The target is lipoate--protein ligase from Chloroflexota, possibly just one domain of it.

Target sequence: MKTATLTRKIPGGKLVRLDLTYSDHIESAKITGDFFLHPEDTLEALVAVIQGTALPINPTALTAKLEQVLADNNAQLIGASPADLVAILQEALT

Starting nanobody, numbered sequentially along the chain: QVQLVESGGGLVQPGGSLRLSCAASGIDFRRATMGWYRQAPGKQRELVARSMDDGPNYYADSVKGRFTISRDNDKSTVYLQMNSLKPEDTAVYYCNIRRFYYDTGELYDSWGQGTQVTVSS

Nothing here was measured in a lab: the structures are computed, and every outcome is a prediction based on the modelled interface.

Round 1 tries M52->I/D53->E in CDR2 of the starting nanobody, our first parent. M52 rests against target K14, F36 and I78, while D53 forms a salt bridge with K14. The pair is predicted to be tolerated, without a gain, so the parent stays. I52 keeps F36 and I78 but no longer reaches K14, and E53 retains the bridge while adding a backbone hydrogen bond to that lysine. The swaps preserve hydrophobicity and charge, which probably explains the tie.

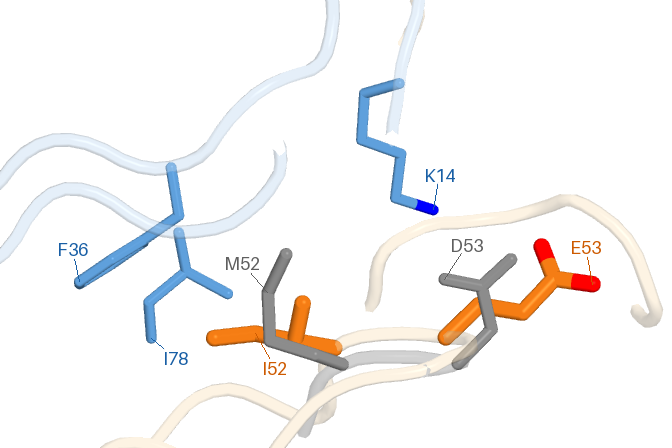
M52->I/D53->E beside target K14, F36 and I78, with old side chains in gray, new ones in orange and target residues in blue. In every panel, a dashed line is a polar contact in that particular model; the text counts only contacts that most of the models share.

Round 2 is P56->Y/F100->Y. P56 in CDR2 touches target I78, and F100 in CDR3 lies over target L15, T32, G33 and D34. The design ranks level with the parent and is set aside. The new tyrosines hydrogen-bond to the target, Y56 to Q76 and Y100 to T32, but Y100 leaves L15 and the binder's M52 loses I78. The added polar contacts may simply offset the lost packing.

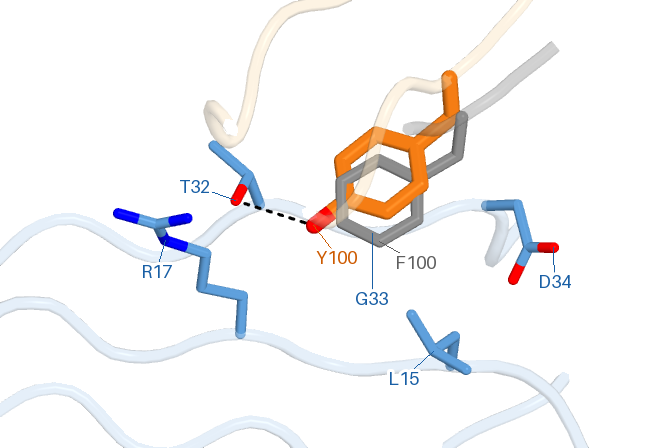
F100->Y with target L15, R17, T32, G33 and D34.

In round 3, D54->S/F100->L changes a CDR2 residue lying against target G12, along with the ring that covers target L15 and T32 through D34. The calculation disfavors it, and neither swap is kept. The model cannot place this binder reliably, so there are no new contacts to read. Leucine may cover that stretch less well than a flat ring, though the lost aspartate could also be responsible.

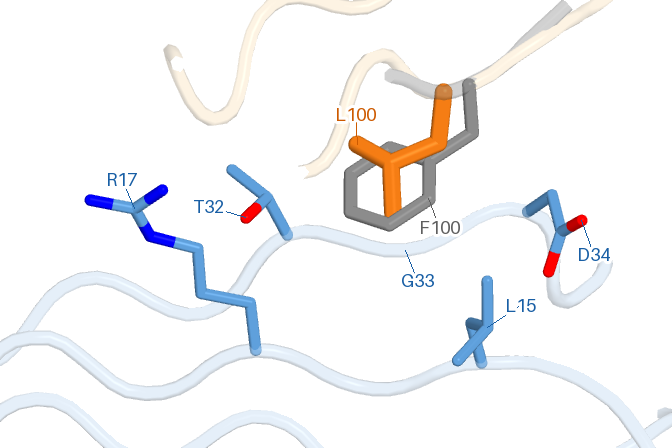
F100->L near target L15, R17, T32, G33 and D34.

Round 4 combines R50->I/M52->Y/D103->Q. In CDR2, R50 and M52 both lean on target F36, with M52 also meeting K14 and I78; in CDR3, D103 has a backbone hydrogen bond with target R17. This variant ranks lower and is dropped. Its position on the target is uncertain. A rigid tyrosine might fit poorly where flexible methionine sat, but no single swap can be blamed.

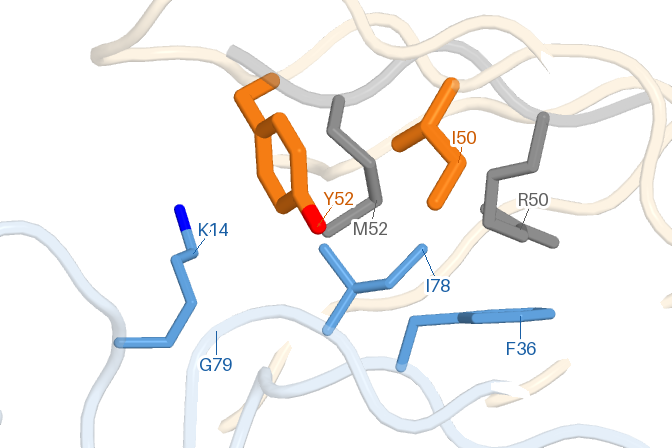
M52->Y and R50->I among target K14, F36, I78 and G79.

Round 5 brings P56->L/Y58->F/G105->S. P56 contacts target I78, Y58 in CDR2 sits against target F36 and H38, and G105 in CDR3 only grazes target R17 and T32. The set is predicted to be damaging, leaving the parent in place. No dependable complex emerges to show why. Replacing proline and glycine can alter a loop's preferred shape, which is one possible cause.

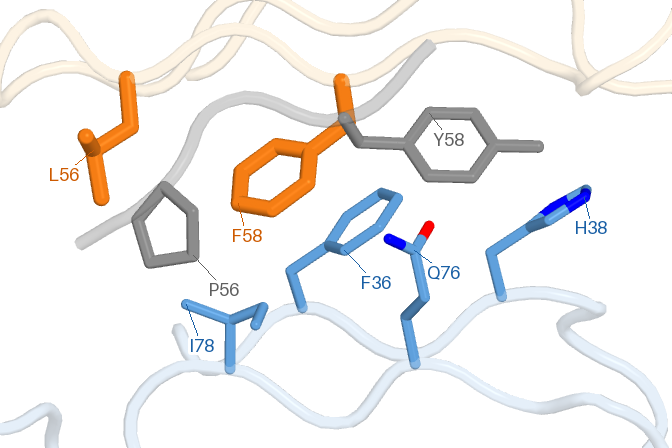
Y58->F and P56->L with target F36, H38, Q76 and I78.

For round 6 the swaps are Y58->L/D103->N/T104->D. Y58 supplies the ring against target F36 and H38, D103 has its backbone bond with target R17, and T104 just brushes that arginine. The result ranks below the parent and is discarded. With the docking again unresolved, we cannot separate the loss of the ring from the effect of moving a negative charge along CDR3.

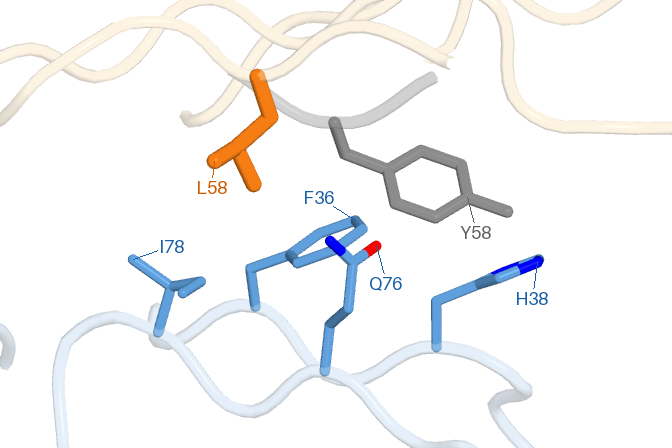
Y58->L beside target F36, H38, Q76 and I78.

Round 7 tests R50->V/F100->R/G105->D. R50 lies on target F36, F100 covers target L15 and T32 through D34, and G105 hardly meets target R17 and T32. The calculation favors this combination, which becomes the parent. The binder shifts on the target: V50 packs against F36 and I78, R100 bonds to the G33 backbone and pairs with E40, and D105 forms a salt bridge with K30.

Elsewhere, binder T33 gains target F36 and framework Y37 gains target H38. Binder Y58 moves from F36 and H38 to target Q76 and I78, and Y102 loses its backbone bond with target R17. The new charge pairs plausibly help, but the credit belongs to the swaps as a group.

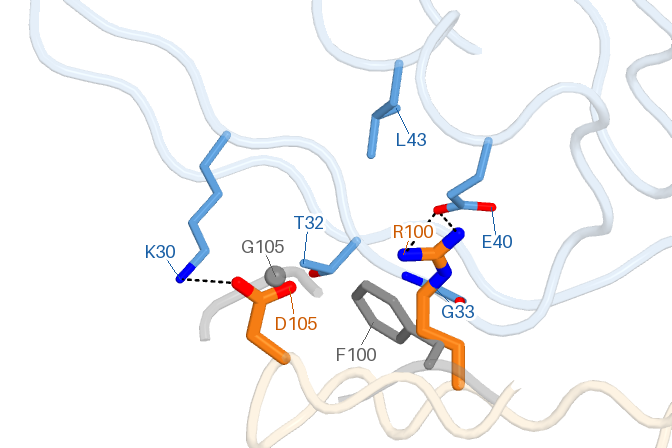
F100->R and G105->D with target K30, T32, G33, E40 and L43, the old binder superimposed on the new pose.

Round 8 makes N57->T/Y58->F in CDR2. N57 has no lasting contact with the target, whereas Y58 now lies against target Q76 and I78 and hydrogen-bonds to Q76. The pair is predicted to be advantageous and is carried forward. F58 keeps the packing without the hydrogen bond, and T57 stays clear of the target. Binder P56 gains target G79, and D53 trades its salt bridge with target K14 for a backbone bond. The hydroxyl at 58 appears dispensable, although the contacts do not clearly explain the gain.

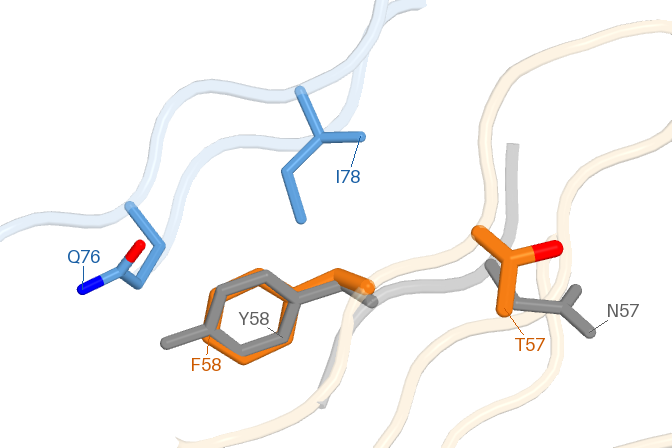
Y58->F and N57->T near target Q76 and I78.

In round 9 we have F58->Y/D103->W. F58 rests on target Q76 and I78, and D103 by now only skims target R17. The ranking is essentially unchanged, and the parent is retained. Y58 packs as phenylalanine did, W103 finds no stable partner, and binder R100 loses its bonds to the backbone of target G33 and F35. Either ring seems acceptable at 58 in this pose, and a large side chain at 103 appears to add little.

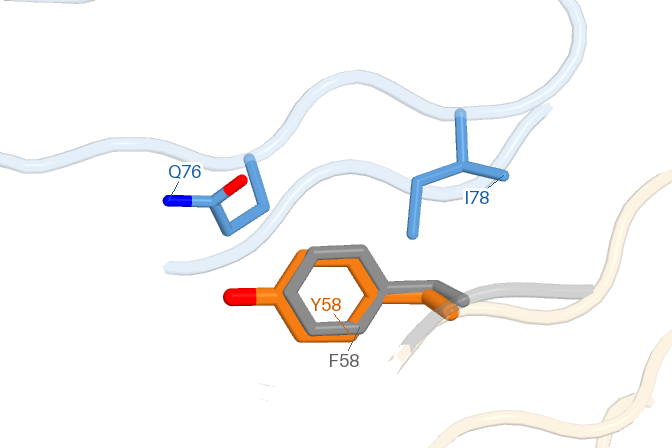
F58->Y against target Q76 and I78.

Round 10 introduces P56->V/R100->Y. P56 touches target I78 and G79, while R100 runs along target G33 through F35, bonding to their backbone and pairing with E40. The design ranks higher and takes over as parent. Y100 lies across target T32, G33 and D34, and V56 makes only glancing contact with I78.

Binder D53 and D54 now both form salt bridges with target K14, and framework L47 gains target H38, while V50 loses target I78 and M52 loses target F35. Ring packing and the acids around K14 may outweigh the lost arginine contacts. Recall that Y100 was part of a tie in round 2, with a different parent and partner swap.

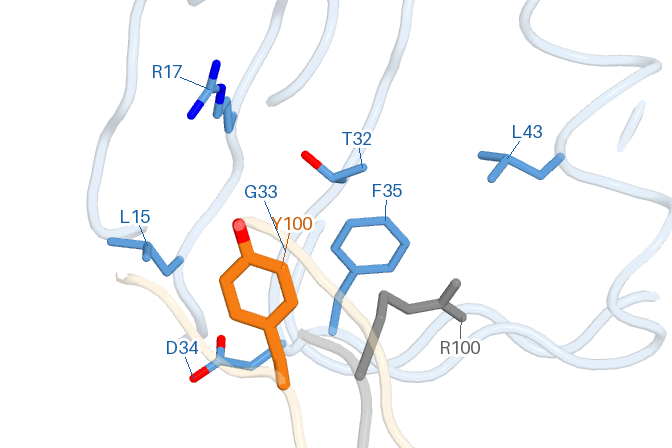
R100->Y with target L15, R17, T32, G33, D34, F35 and L43.

Round 11 exchanges aromatic rings through F58->W/Y100->F. F58 contacts target Q76 and I78, and Y100 contacts target T32 through D34. The calculation strongly disfavors the pair, so the parent stands. Both new rings touch the same residues as before, and binder V50 even regains target I78. However, binder R98 stops packing on target E40, and D105 loses its hydrogen bond to target T32. A small displacement of CDR3 may be involved, but these changes hardly explain so large a drop.

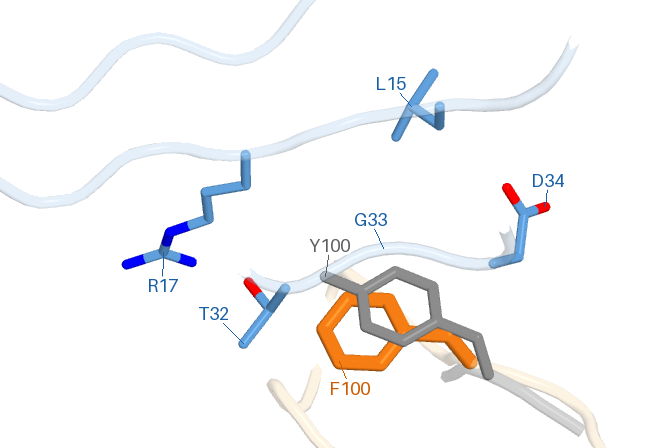
Y100->F near target L15, R17, T32, G33 and D34.

Round 12 applies V50->F/F58->H to the CDR2 residues that meet target F36 and target Q76 and I78, respectively. It ranks far lower and is not kept. The model settles on no trustworthy arrangement. A rigid ring at 50 could crowd F36, and the more polar histidine may be a poorer partner for I78.

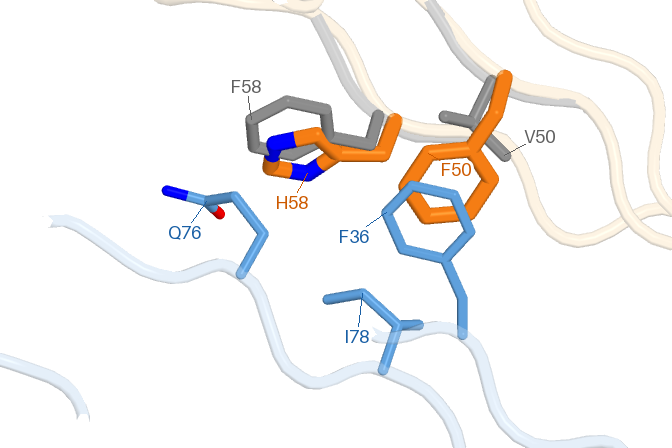
F58->H and V50->F with target F36, Q76 and I78.

Next comes round 13, T33->L/R98->N. T33 in CDR1 lightly touches target F36. R98 in CDR3 packs against target F36 and E40, hydrogen-bonds to the L37 backbone and forms a salt bridge with E40. The swaps are predicted to be severely damaging and are rejected. No reliable pose is found. Asparagine lacks both the reach and the charge of arginine, a likely cost beside E40, though L33 may contribute too.

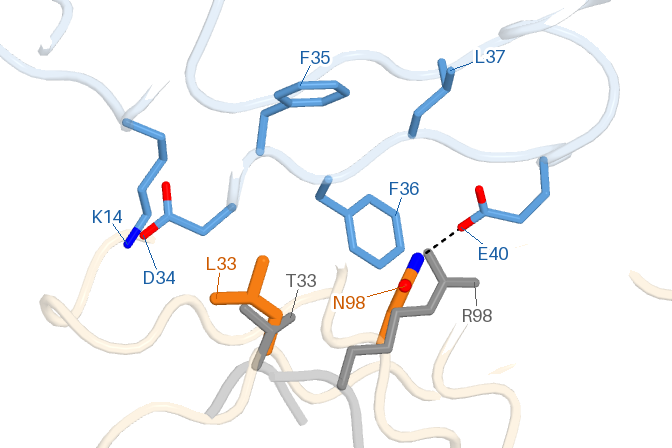
R98->N and T33->L among target K14, D34, F35, F36, L37 and E40.

Round 14 pairs V56->W/Y102->H. V56 sits at the edge of target I78, and Y102 in CDR3 lies on target L15. This design falls far below the parent in rank and goes no further. W56 packs against I78 and H102 still meets L15, yet binder R98 loses its packing on target F36 and E40 as well as its salt bridge. The harm may therefore be indirect: a swap can look reasonable locally while disturbing contacts elsewhere.

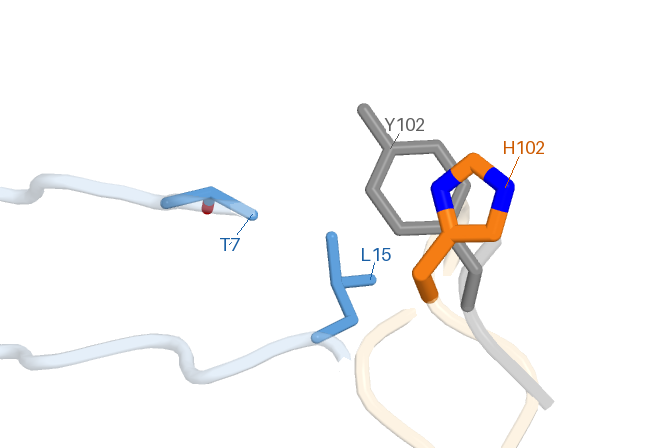
Y102->H beside target T7 and L15.

Round 15 changes CDR3 with R98->F/D105->S. R98 engages target F36, L37 and E40. D105 forms salt bridges with target R17 and K30 and a hydrogen bond with T32, although it also sits near the like-charged D19. The variant is heavily disfavored by the calculation, and the parent remains. Its placement is too uncertain to show contacts, but neither replacement can make a salt bridge, so lost charge pairing is a reasonable explanation.

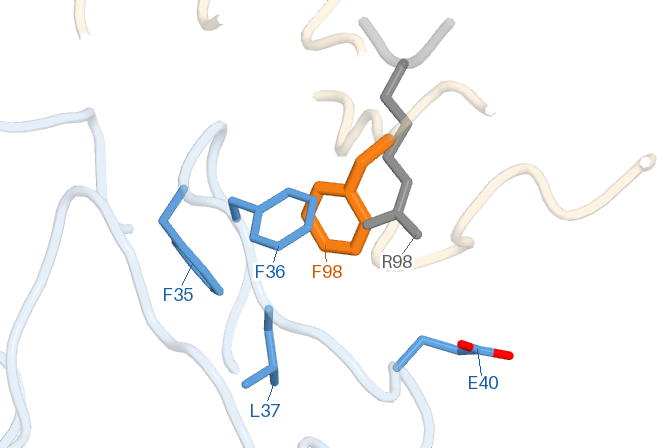
R98->F with target F35, F36, L37 and E40.

In round 16, V50->P/V56->L/R98->I alters the valine on target F36, the valine grazing target I78 and the arginine paired with target E40. The design ranks much lower and is abandoned. It too lacks a credible pose. Proline may distort the backbone at 50, and isoleucine offers E40 no counter-charge. Every replacement of R98 has accompanied a large drop, which suggests it matters, though it is never changed alone.

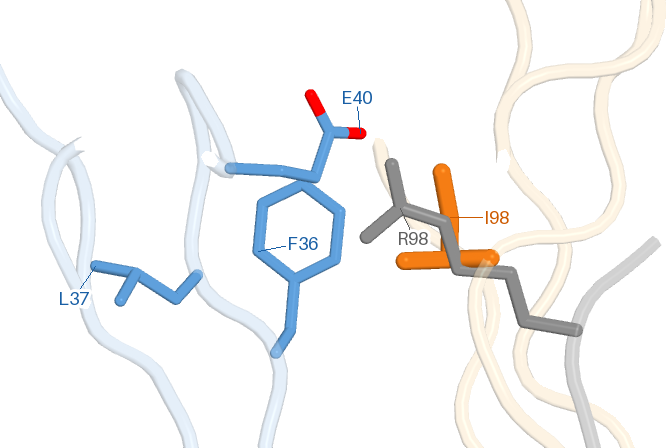
R98->I near target F36, L37 and E40.

Round 17 is a single swap in CDR3, D109->K, at an aspartate lying close to the like-charged target E40. It is predicted to be advantageous, and the variant becomes the parent. K109 packs against E40 and forms a salt bridge with it, while binder R98 gives up its bond to the target L37 backbone. Here the gain can be assigned to one swap, probably because it turns a repulsion into an attraction.

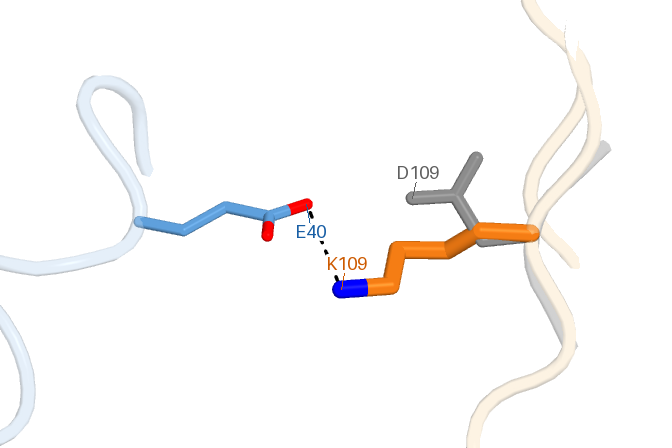
D109->K beside target E40.

Round 18 makes D105->G on its own, restoring the starting residue in place of the aspartate that meets target R17, K30 and T32. The design ranks lower, so D105 stays. Glycine holds no consistent contact with the target, and binder R98 also loses its packing on target E40. This isolates a benefit of aspartate over glycine, and suggests that its salt bridges and hydrogen bond outweigh any repulsion from target D19.

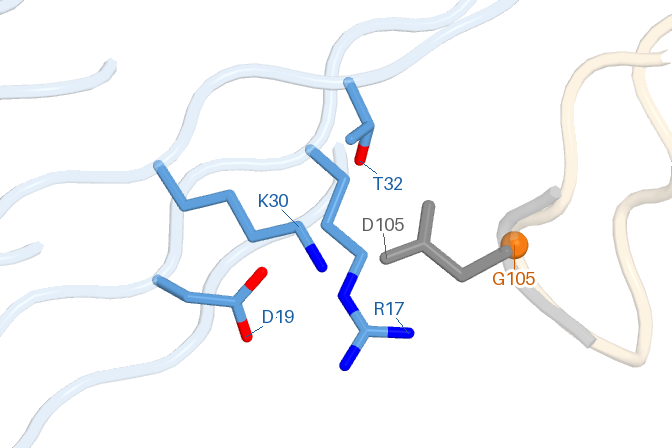
D105->G with target R17, D19, K30 and T32.

Round 19 tries V50->R/Y100->F/K109->E. V50 contacts target F36, Y100 covers target L15 and T32 through D34, and K109 pairs with target E40. The combination is predicted to be highly damaging and is not adopted. The model gives no secure placement. Putting an acid back beside E40 probably restores the repulsion inferred in round 17, though the returns to the starting residues at 50 and 100 may share the blame.

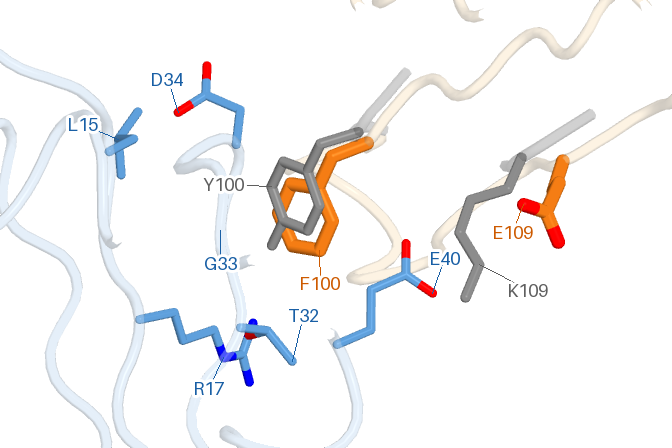
Y100->F and K109->E with target L15, R17, T32, G33, D34 and E40.

The best design overall is the one from round 17, carrying R50->V/P56->V/N57->T/Y58->F/F100->Y/G105->D/D109->K. It ranks far higher than the start, and its interface is predicted with confidence.

Final sequence: QVQLVESGGGLVQPGGSLRLSCAASGIDFRRATMGWYRQAPGKQRELVAVSMDDGVTFYADSVKGRFTISRDNDKSTVYLQMNSLKPEDTAVYYCNIRRYYYDTDELYKSWGQGTQVTVSS

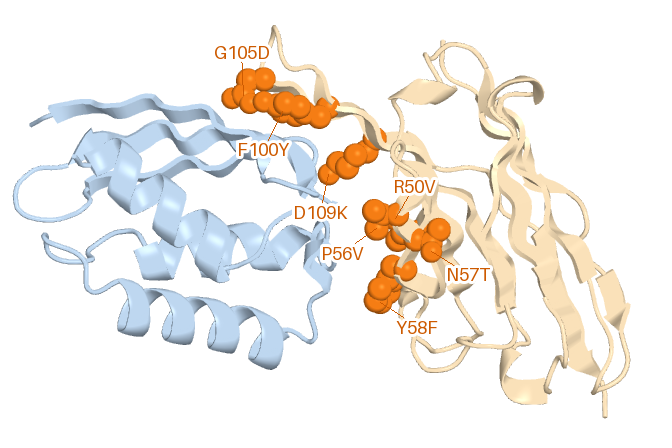
The whole final complex, with the target in pale blue, the binder in pale orange and side chains that differ from the start as orange spheres.

What the predictions favor against this target is hydrophobic packing combined with well-matched charges. The clearest evidence, from single swaps, supports lysine at binder position 109 facing target E40, and aspartate at 105 reaching target R17, K30 and T32. The best design also keeps R98 against target F36 and E40, and the acids D53 and D54 around target K14.

For packing, the predictions favor binder L47, a compact V50 and M52 around target F36, with L47 also meeting H38 and M52 meeting K14 and I78. Position 58 suits phenylalanine or tyrosine against target Q76 and I78. Tyrosine at 100 covers target L15 and T32 through D34, and Y102 adds to the cover of L15. These preferences are less certain, since they rest on modelled contacts and combined swaps.

The calculations argue against an acid at 109, stripping the charge from 105 and replacing R98. Phenylalanine or proline at 50, tryptophan at 56, tryptophan or histidine at 58, histidine at 102 and a return to phenylalanine at 100 also call for caution, as each appears in a design ranked far lower, though always alongside other swaps.